Edits to a nanobody directed at a Cohnella DUF1934 protein

Target, a DUF1934 domain-containing protein from Cohnella: MQEQQGNSSKASVRIMLDSTADGEKLSRTMNGEWYYRNNGIYVKYTEVDEGNSVRTLVSWKDGALKVTRRGDAESEQTFALGSRLPGYYSNGQVRLNLDTETTLLRVVADTLPGMDEASDPQPALPLLLEWHYTLWSAEEPAGTFIVRLYAERCEDEAASEAETNQGGTQS

Starting nanobody (VHH), numbered sequentially rather than by an antibody scheme: QVQLQESGGGLVQAGGSLRLSCAASGSLSGVLAVTWYRQAPGKQREWVATMAIFGKTGYASSVEGRFTLSRDNAKNTVYLQMNSLKPEDTAVYYCNLSKFPGHYWGQGTQVTVSS

Predicted structure:
Amino acid sequence: MQEQQGNSSKASVRIMLDSTADGEKLSRTMNGEWYYRNNGIYVKYTEVDEGNSVRTLVSWKDGALKVTRRGDAESEQTFALGSRLPGYYSNGQVRLNLDTETTLLRVVADTLPGMDEASDPQPALPLLLEWHYTLWSAEEPAGTFIVRLYAERCEDEAASEAETNQGGTQS
Amino acid sequence: QVQLQESGGGLVQAGGSLRLSCAASGSLSGVLAVTWYRQAPGKQREWVATMAIFGKTGYASSVEGRFTLSRDNAKNTVYLQMNSLKPEDTAVYYCNLSKFPGHYWGQGTQVTVSS
């Protein structure tokens, strides 16, 4: 069970991630963690597939969205509306410098009622993050993307199964 | 959603050649990398080659100069041309596609190189 205290909050969440790449739609559902701290929203999850894992952190702070991935793939991408920003992708063997040019960036979240008027309302769950971008390598476009991340509070811990090194041995 | 099908494996004599195919059910647009791995019985999966966006390629030292990646965007397919095959190349070969939000794996294709 997670508690919300002071200037920070934390919750277990179910995440629905929809992406469209050049018109092709992909969807994933996973469990993860949601945090609110220092006026930033953070969503963290782990993708595990056939002995590989990638940990993803999505953050929204100061008008920018950042996606950081670590593990068997590494990347950092920053999205700010109307901007083309540098980033990279690496699988440990090959590294690519890739820019993201953001054409839409939207955050929809409930706010906590009754918050002190001395500070901005704290965003809460459920959360929708939506961003649209073009991926660039130098002056060549590599595709257009629409991503929607929806996170809602859930009661179960999902990340514990992602950390198990023998998937068939859980009790 | 994205499905990958490897093909082109089989039995070949040492010194021979095979071409593996990795066909995707969808477009290769927006794909950051297509990577071949192989796994021999009793061994850990090892990296073989990566074709990254815009045709940048990388190869494991054990295959460099013998294996070549190429792609056909109209067929949504990446190829691994394997020349001068050695018994040590015997393995199940898997392709992996890195396309946000995830990584997608094929079922694998067996390559057996007889001496």

All structures and outcomes here were computed, and none was measured.

1. The first trial applied A33F/F54K to the starting design. Binder A33 (CDR1) had touched target Y89, and F54 (CDR2) had rested against target S137, E140, P141 and A142. Compared with the start, the variant showed a predicted gain in affinity and became the running best. F33 reached target Y89, S90, N91 and L96, while K54 kept the A142 contact and hydrogen-bonded to the P141 backbone. The larger residue at 33 may have filled unused space, although the edits were not separated.

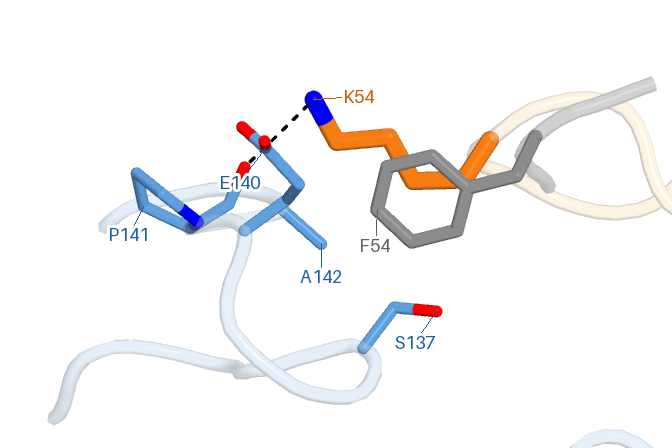
F54K, with the old side chain in gray, the new one in orange, and target S137, E140, P141 and A142 in blue. The close-ups each come from a single predicted structure, whose polar contacts are dashed; the text goes by what most predictions agree on, which may be fewer bonds.

2. S29F replaced a CDR1 serine that only grazed target D22 and E24. The computed verdict was essentially unchanged binding, and the edit was not kept. F29 lay against target D22, P141, A142 and G143, and binder G30 formed a backbone hydrogen bond with target A142. The added contacts did not explain the lack of benefit.

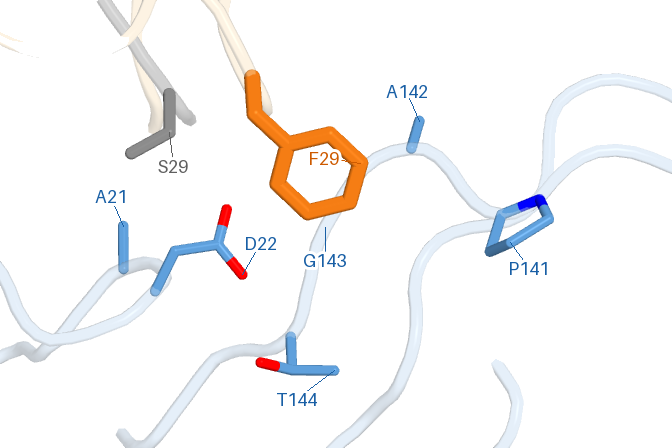
S29F beside target D22, P141, A142 and G143.

3. F100L/Y104H altered CDR3, where F100 had contacted target R69 and Y104 had no steady partner. In the modelled complex, the variant bound about as favorably as the running best, which stayed in place. L100 met target Y89, H104 remained unengaged, and binder K54 gained a salt bridge to target E140. An aromatic ring at 100 therefore seemed dispensable.

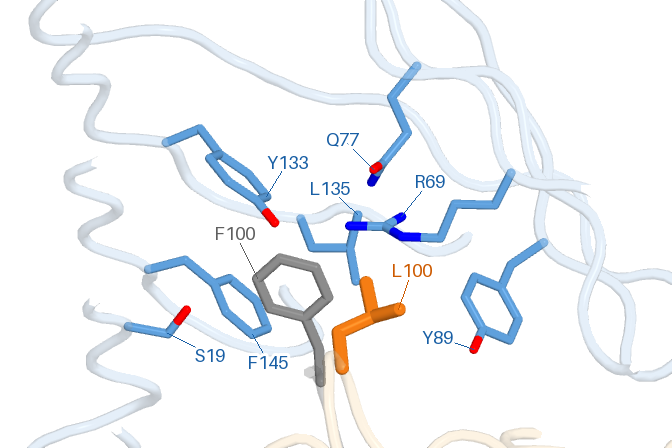
F100L with target R69, Y89, L135 and F145.

4. S98E/F100P changed CDR3 residue S98, then without a stable contact, and F100, which leaned on target R69. Predicted binding was about level with the running best, and the pair was set aside. E98 formed a salt bridge with target R69, and P100 touched target Y89. The cost of stripping water from the glutamate may have offset the new charge pair.

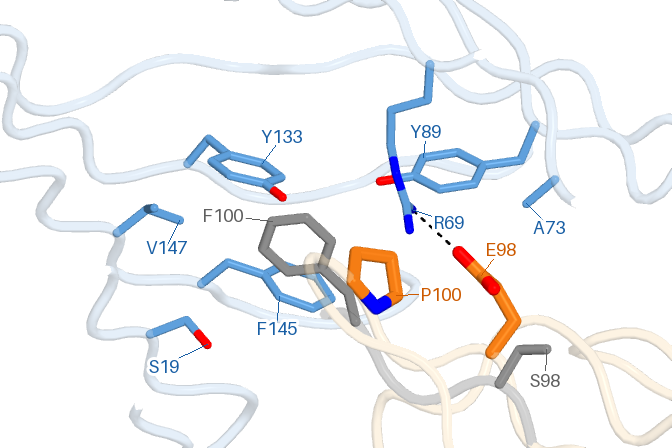
S98E/F100P near target R69, Y89, Y133 and F145.

5. I53F/K56Y placed aromatic residues in CDR2. I53 had contacted target L96 and A142, while K56 had lain along target V94 and hydrogen-bonded to the R95 backbone. The computed change in binding was negligible, and neither edit was retained. F53 sat against target S137 and A142, and Y56 against L96, suggesting an exchange of contacts of similar value.

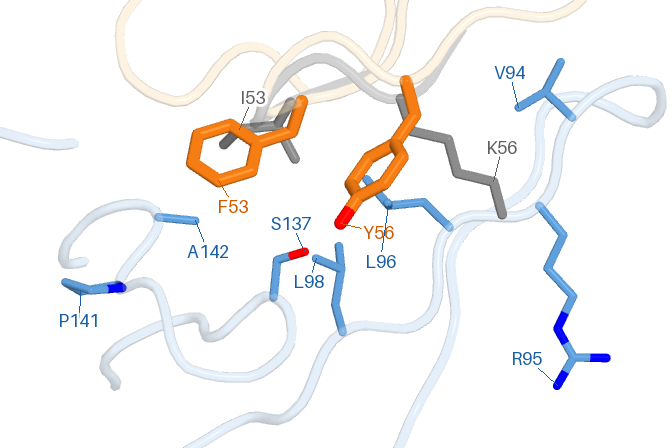
I53F/K56Y with target V94, R95, L96, S137 and A142.

6. I53L/P101D changed the same isoleucine and CDR3 residue P101, which had touched target S19, L26 and R28, with a backbone hydrogen bond to R28. This binder was predicted to be stronger than the running best and replaced it. L53 contacted target L96 and L98, a plausible hydrophobic match. D101 touched target L26 but lay near the like-charged E24, so its contacts offered no clear reason for a gain. Neither edit was tested alone.

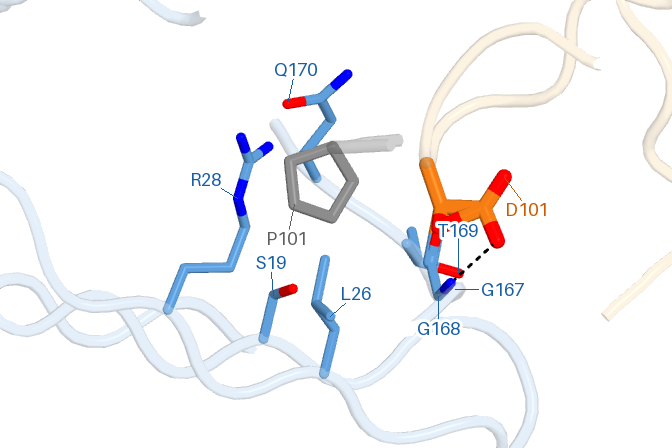
P101D near target S19, L26 and R28.

7. S29F was applied to the new running best, in which S29 had no lasting target contact. By comparison, the variant showed a predicted loss of affinity and was discarded. F29 reached only target D22, without the contacts at P141 to G143 seen in trial 2. A hydrophobic ring beside an acidic loop residue probably had little to offer.

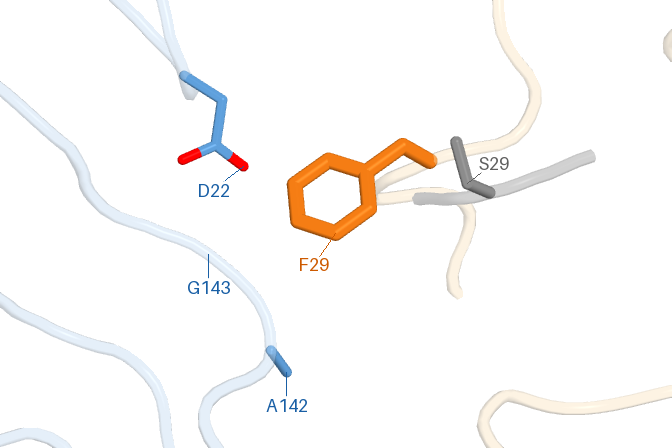
S29F with target D22, A142 and G143.

8. F100P, made alone, removed a ring that by then lay against target Y89, L135 and F145. The computed verdict was improved binding, and the edit was carried forward. P100 kept the Y89 and F145 contacts as the nanobody shifted on the target. Framework R45 gained hydrogen bonds to target N52 and the E50 backbone, and binder D101 met target S19. Proline may have shaped CDR3 for this placement, a benefit not seen in trial 4, where its neighbors included E98 and P101.

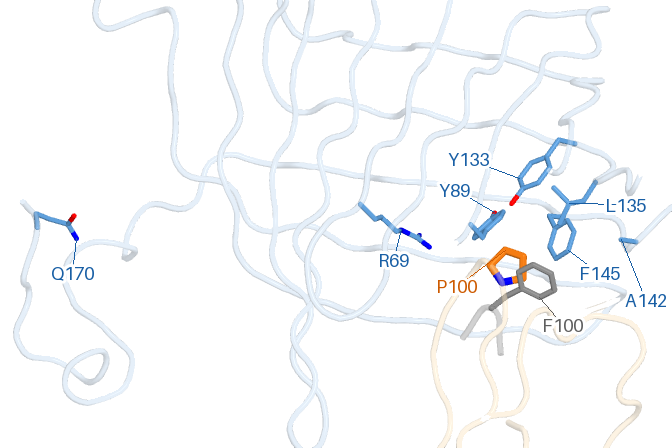
F100P beside target Y89, L135 and F145.

9. In L32D/D101H, CDR1 residue L32 had contacted target Y89 and L96, and D101 had hydrogen-bonded to target S19 and, through its backbone, R28. In the modelled complex, the variant bound far less favorably than the running best and was dropped. D32 found no steady partner, and binder L53 lost target L96 and L98. H101 touched target S19 and V147 and hydrogen-bonded to Y133. A charge beside the hydrophobic patch was a likely cause, although the loss of D101 may have contributed.

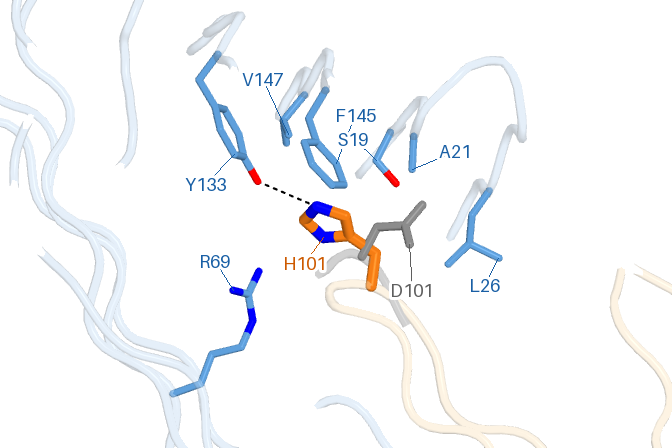
D101H with target S19, Y133 and V147.

10. F33H/D101T again replaced that aspartate, together with F33, which had spanned target Y89, S90, N91, V94 and L96. The pair was predicted to bind more loosely than the running best and was not kept. H33 preserved those contacts and added a hydrogen bond to the target V94 backbone, while T101 touched target S19 and A21 without the aspartate's hydrogen bonds. Either those missing bonds or a more polar ring on a largely nonpolar patch could have been responsible.

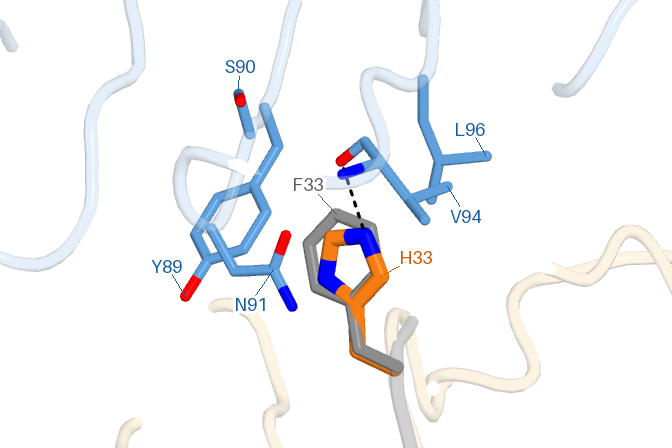
F33H with target Y89, S90, N91, V94 and L96.

11. G58A/K99L changed G58 (CDR2), which skimmed target V94, and K99 (CDR3), which formed a salt bridge with target E24. The computed change in binding was an increase, and both edits entered the running best. A58 still only skimmed V94, and L99 brushed target A21 and R69. Elsewhere, binder V2, S29 and Y104 gained contacts with target E24, D22 and L26, respectively. The benefit was probably indirect, arising as neighboring segments settled against the target.

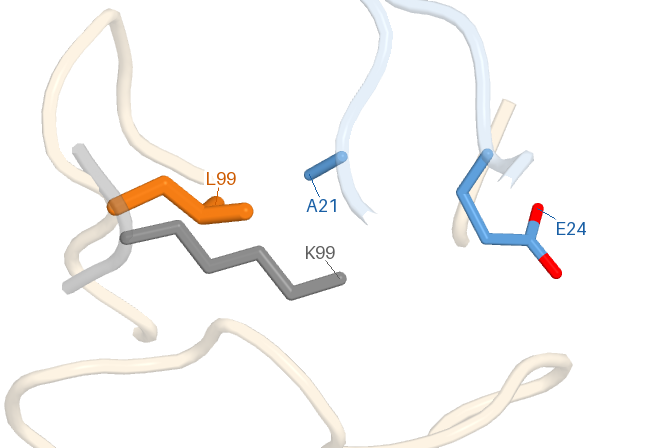
K99L near target A21 and E24.

12. In S29F/D101F, S29 had hydrogen-bonded to target D22, and D101 by then had a salt bridge to target R69 and hydrogen bonds to Y133 and R28. This binder was predicted to be comparable to the running best and was not adopted. F29 recovered its contacts from trial 2. F101 kept its backbone bond to target R28 and nestled among V67, R69, W131, Y133 and V147. Nonpolar contact may have roughly compensated for the lost polar bonds.

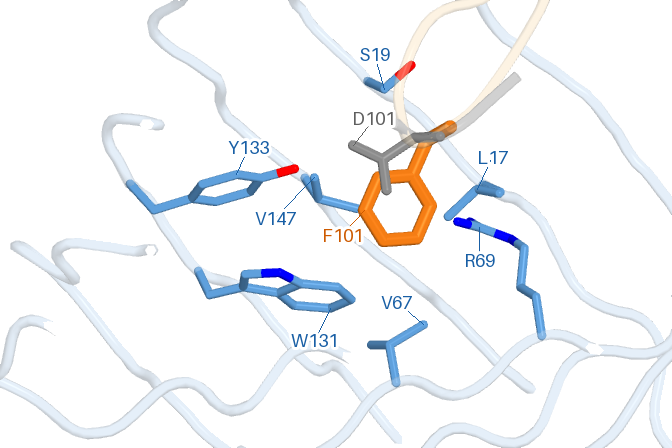
D101F among target V67, R69, W131, Y133 and V147.

13. T50A shortened a CDR2 threonine that had hydrogen-bonded to target N91 and touched V94. Relative to the running best, the variant showed a large predicted loss of affinity and was rejected. A50 scarcely reached target N91, binder L53 moved from target L96 and L98 to A142, and binder K56 lost its bond to the target R95 backbone. The threonine's hydroxyl and methyl groups apparently helped anchor CDR2 as a whole.

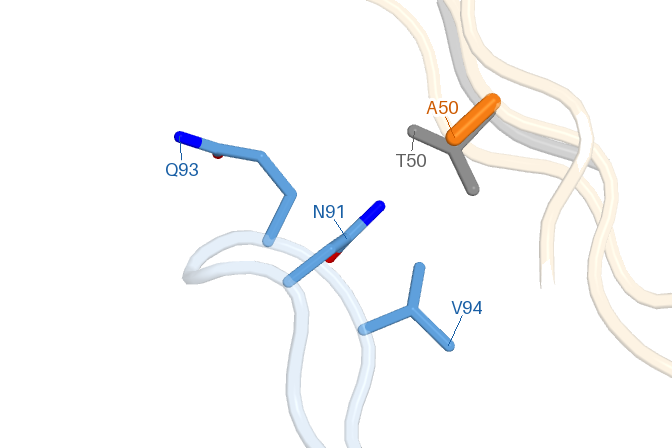
T50A beside target N91, Q93 and V94.

14. G26N added a side chain to a CDR1 glycine in marginal contact with target E24. The computed verdict was reduced binding, so glycine stayed. N26 hydrogen-bonded to target E24, but binder V2 lost its contact there and binder K56 lost its bond to the target R95 backbone. The new bond seemingly did not repay these losses, and the loop may also have needed glycine's flexibility.

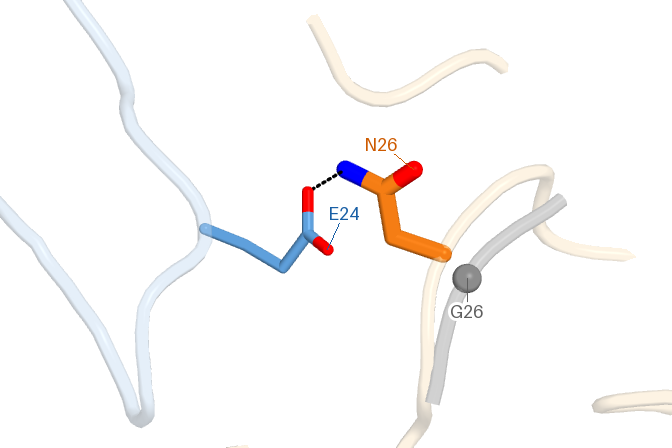
G26N with target E24.

15. F33M/G102N replaced F33, still spread over target Y89, S90, N91, V94 and L96, and CDR3 residue G102, which lightly touched target L26, R28 and R69. The pair was predicted to bind more tightly and became the running best. M33 kept the ring's partners except S90, N102 rested on target L26, and binder Q1 formed a backbone hydrogen bond with target K25. A pliable hydrophobic residue at 33 or a closer fit along the K25–L26 strand could have produced the gain.

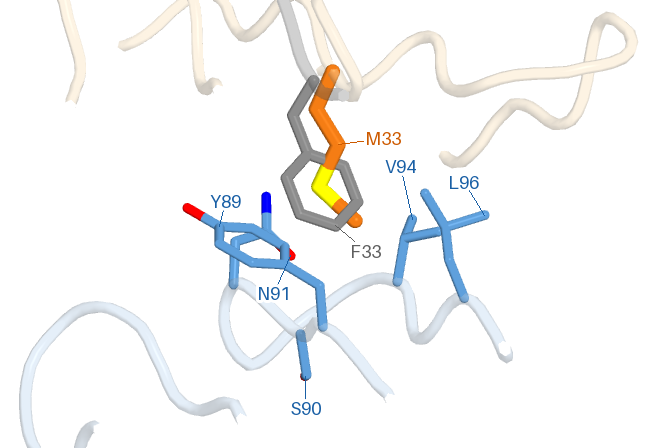
F33M beside target Y89, N91, V94 and L96.

16. In S98T/P100F, S98 had touched target Y89, and P100 had contacted target F145 while its backbone hydrogen-bonded to R69. In the modelled complex, the variant bound far less favorably than the running best and was discarded. T98 kept the Y89 contact, and F100 met target Q77 and F145 but lacked the R69 bond. Binder Q1 lost target K25 and L26, and binder S29 lost target D22. Removing proline probably altered the loop, consistent with trial 8, though T98 may have shared responsibility.

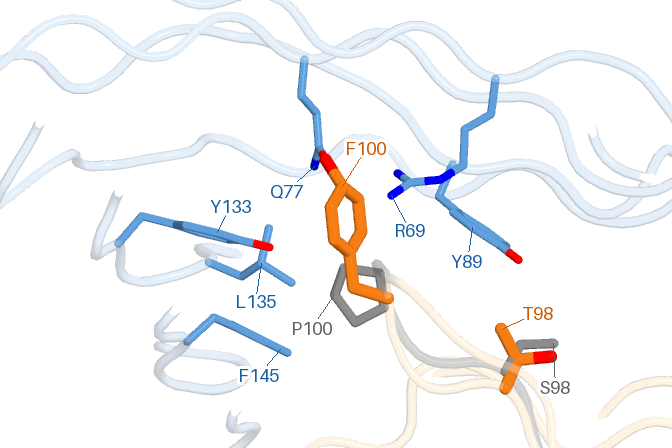
S98T/P100F with target R69, Q77, Y89 and F145.

17. D101Y replaced the aspartate that paired with target R69 and hydrogen-bonded to Y133. The computed change in binding was a decrease, and D101 was retained. Y101 kept the backbone bond to target R28, contacted V67, Y133 and V147, and hydrogen-bonded to Q77 and W131. These additions apparently did not offset the loss of the salt bridge, of binder Q1's bond to target K25, and of binder W105's contact with target D49.

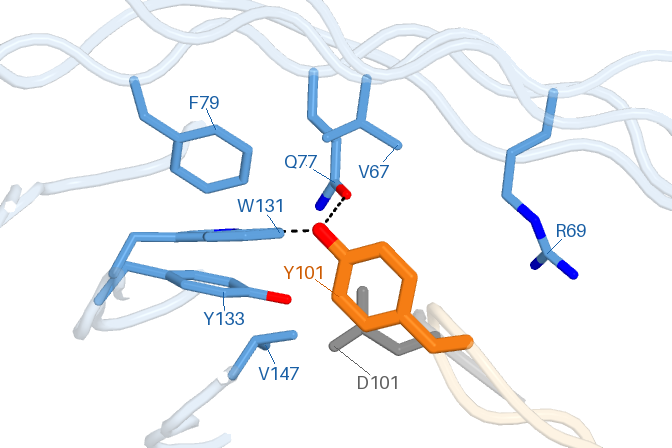
D101Y among target V67, R69, Q77, W131, Y133 and V147.

18. S29Y/P100S changed S29, which sat against target D22, and P100, which engaged target R69 and F145. This binder was predicted to be weaker than the running best and was not kept. Y29 touched target D22, A142 and G143 and bonded to the G143 backbone. S100 retained the proline's contacts and added hydrogen bonds to target Q77 and Y133. However, binder Q1 moved from target K25 and L26 to E24, and binder W105 lost target D49. A more flexible CDR3 or the bulk at 29 may have unsettled the fit.

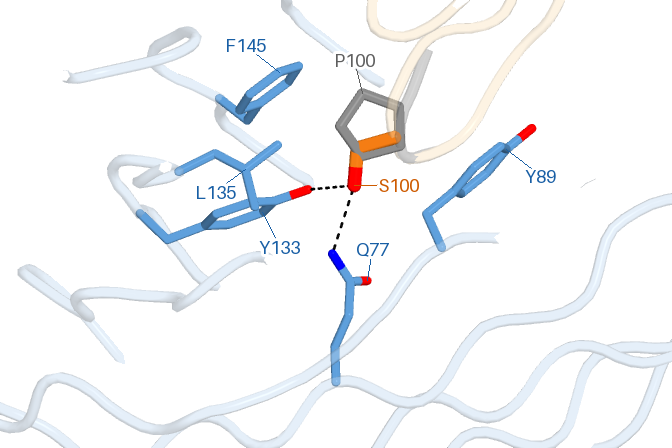
P100S near target Q77, Y133 and F145.

The best design overall came from trial 15 and was predicted to bind far better than the start, with a confidently modelled interface. It carried A33M/I53L/F54K/G58A/K99L/F100P/P101D/G102N.

Final sequence: QVQLQESGGGLVQAGGSLRLSCAASGSLSGVLMVTWYRQAPGKQREWVATMALKGKTAYASSVEGRFTLSRDNAKNTVYLQMNSLKPEDTAVYYCNLSLPDNHYWGQGTQVTVSS

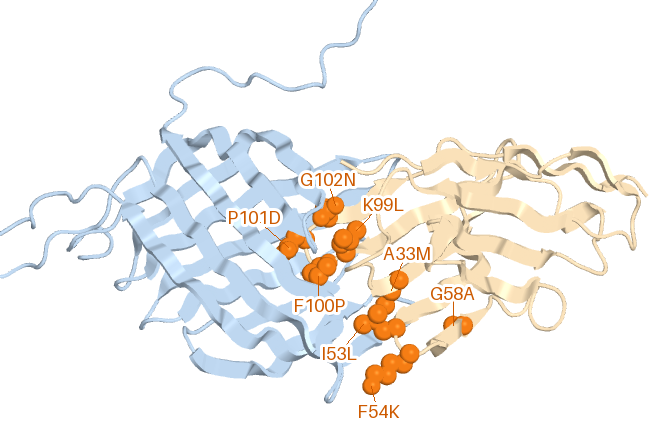
The final complex, with the target in pale blue, the binder in pale orange and side chains that differ from the start as orange spheres.

The predictions favored a binder that covered target Y89, V94, L96 and L98 with hydrophobic side chains: leucine at 32 and 53, and methionine or phenylalanine at 33. Beside this patch they favored threonine at binder position 50, hydrogen-bonded to target N91, the clearest requirement shown by a single edit. In CDR3 they favored proline at 100, against target F145, and aspartate at 101, paired with target R69 and Y133, although phenylalanine at 101 was tolerated alongside S29F. Binder K54, A58, L99 and N102 also belonged to the preferred set, but like M33 and L53 they were adopted only in paired edits.

The predictions argued against alanine at binder position 50, asparagine at 26 and tyrosine at 101, and gave no support to aromatic residues at 29. Less certainly, because the edits were paired, they disfavored an acidic residue at 32, histidine at 33 and giving up the proline at 100. Extra contacts or hydrogen bonds often brought no predicted benefit, particularly when contacts elsewhere in the interface were lost.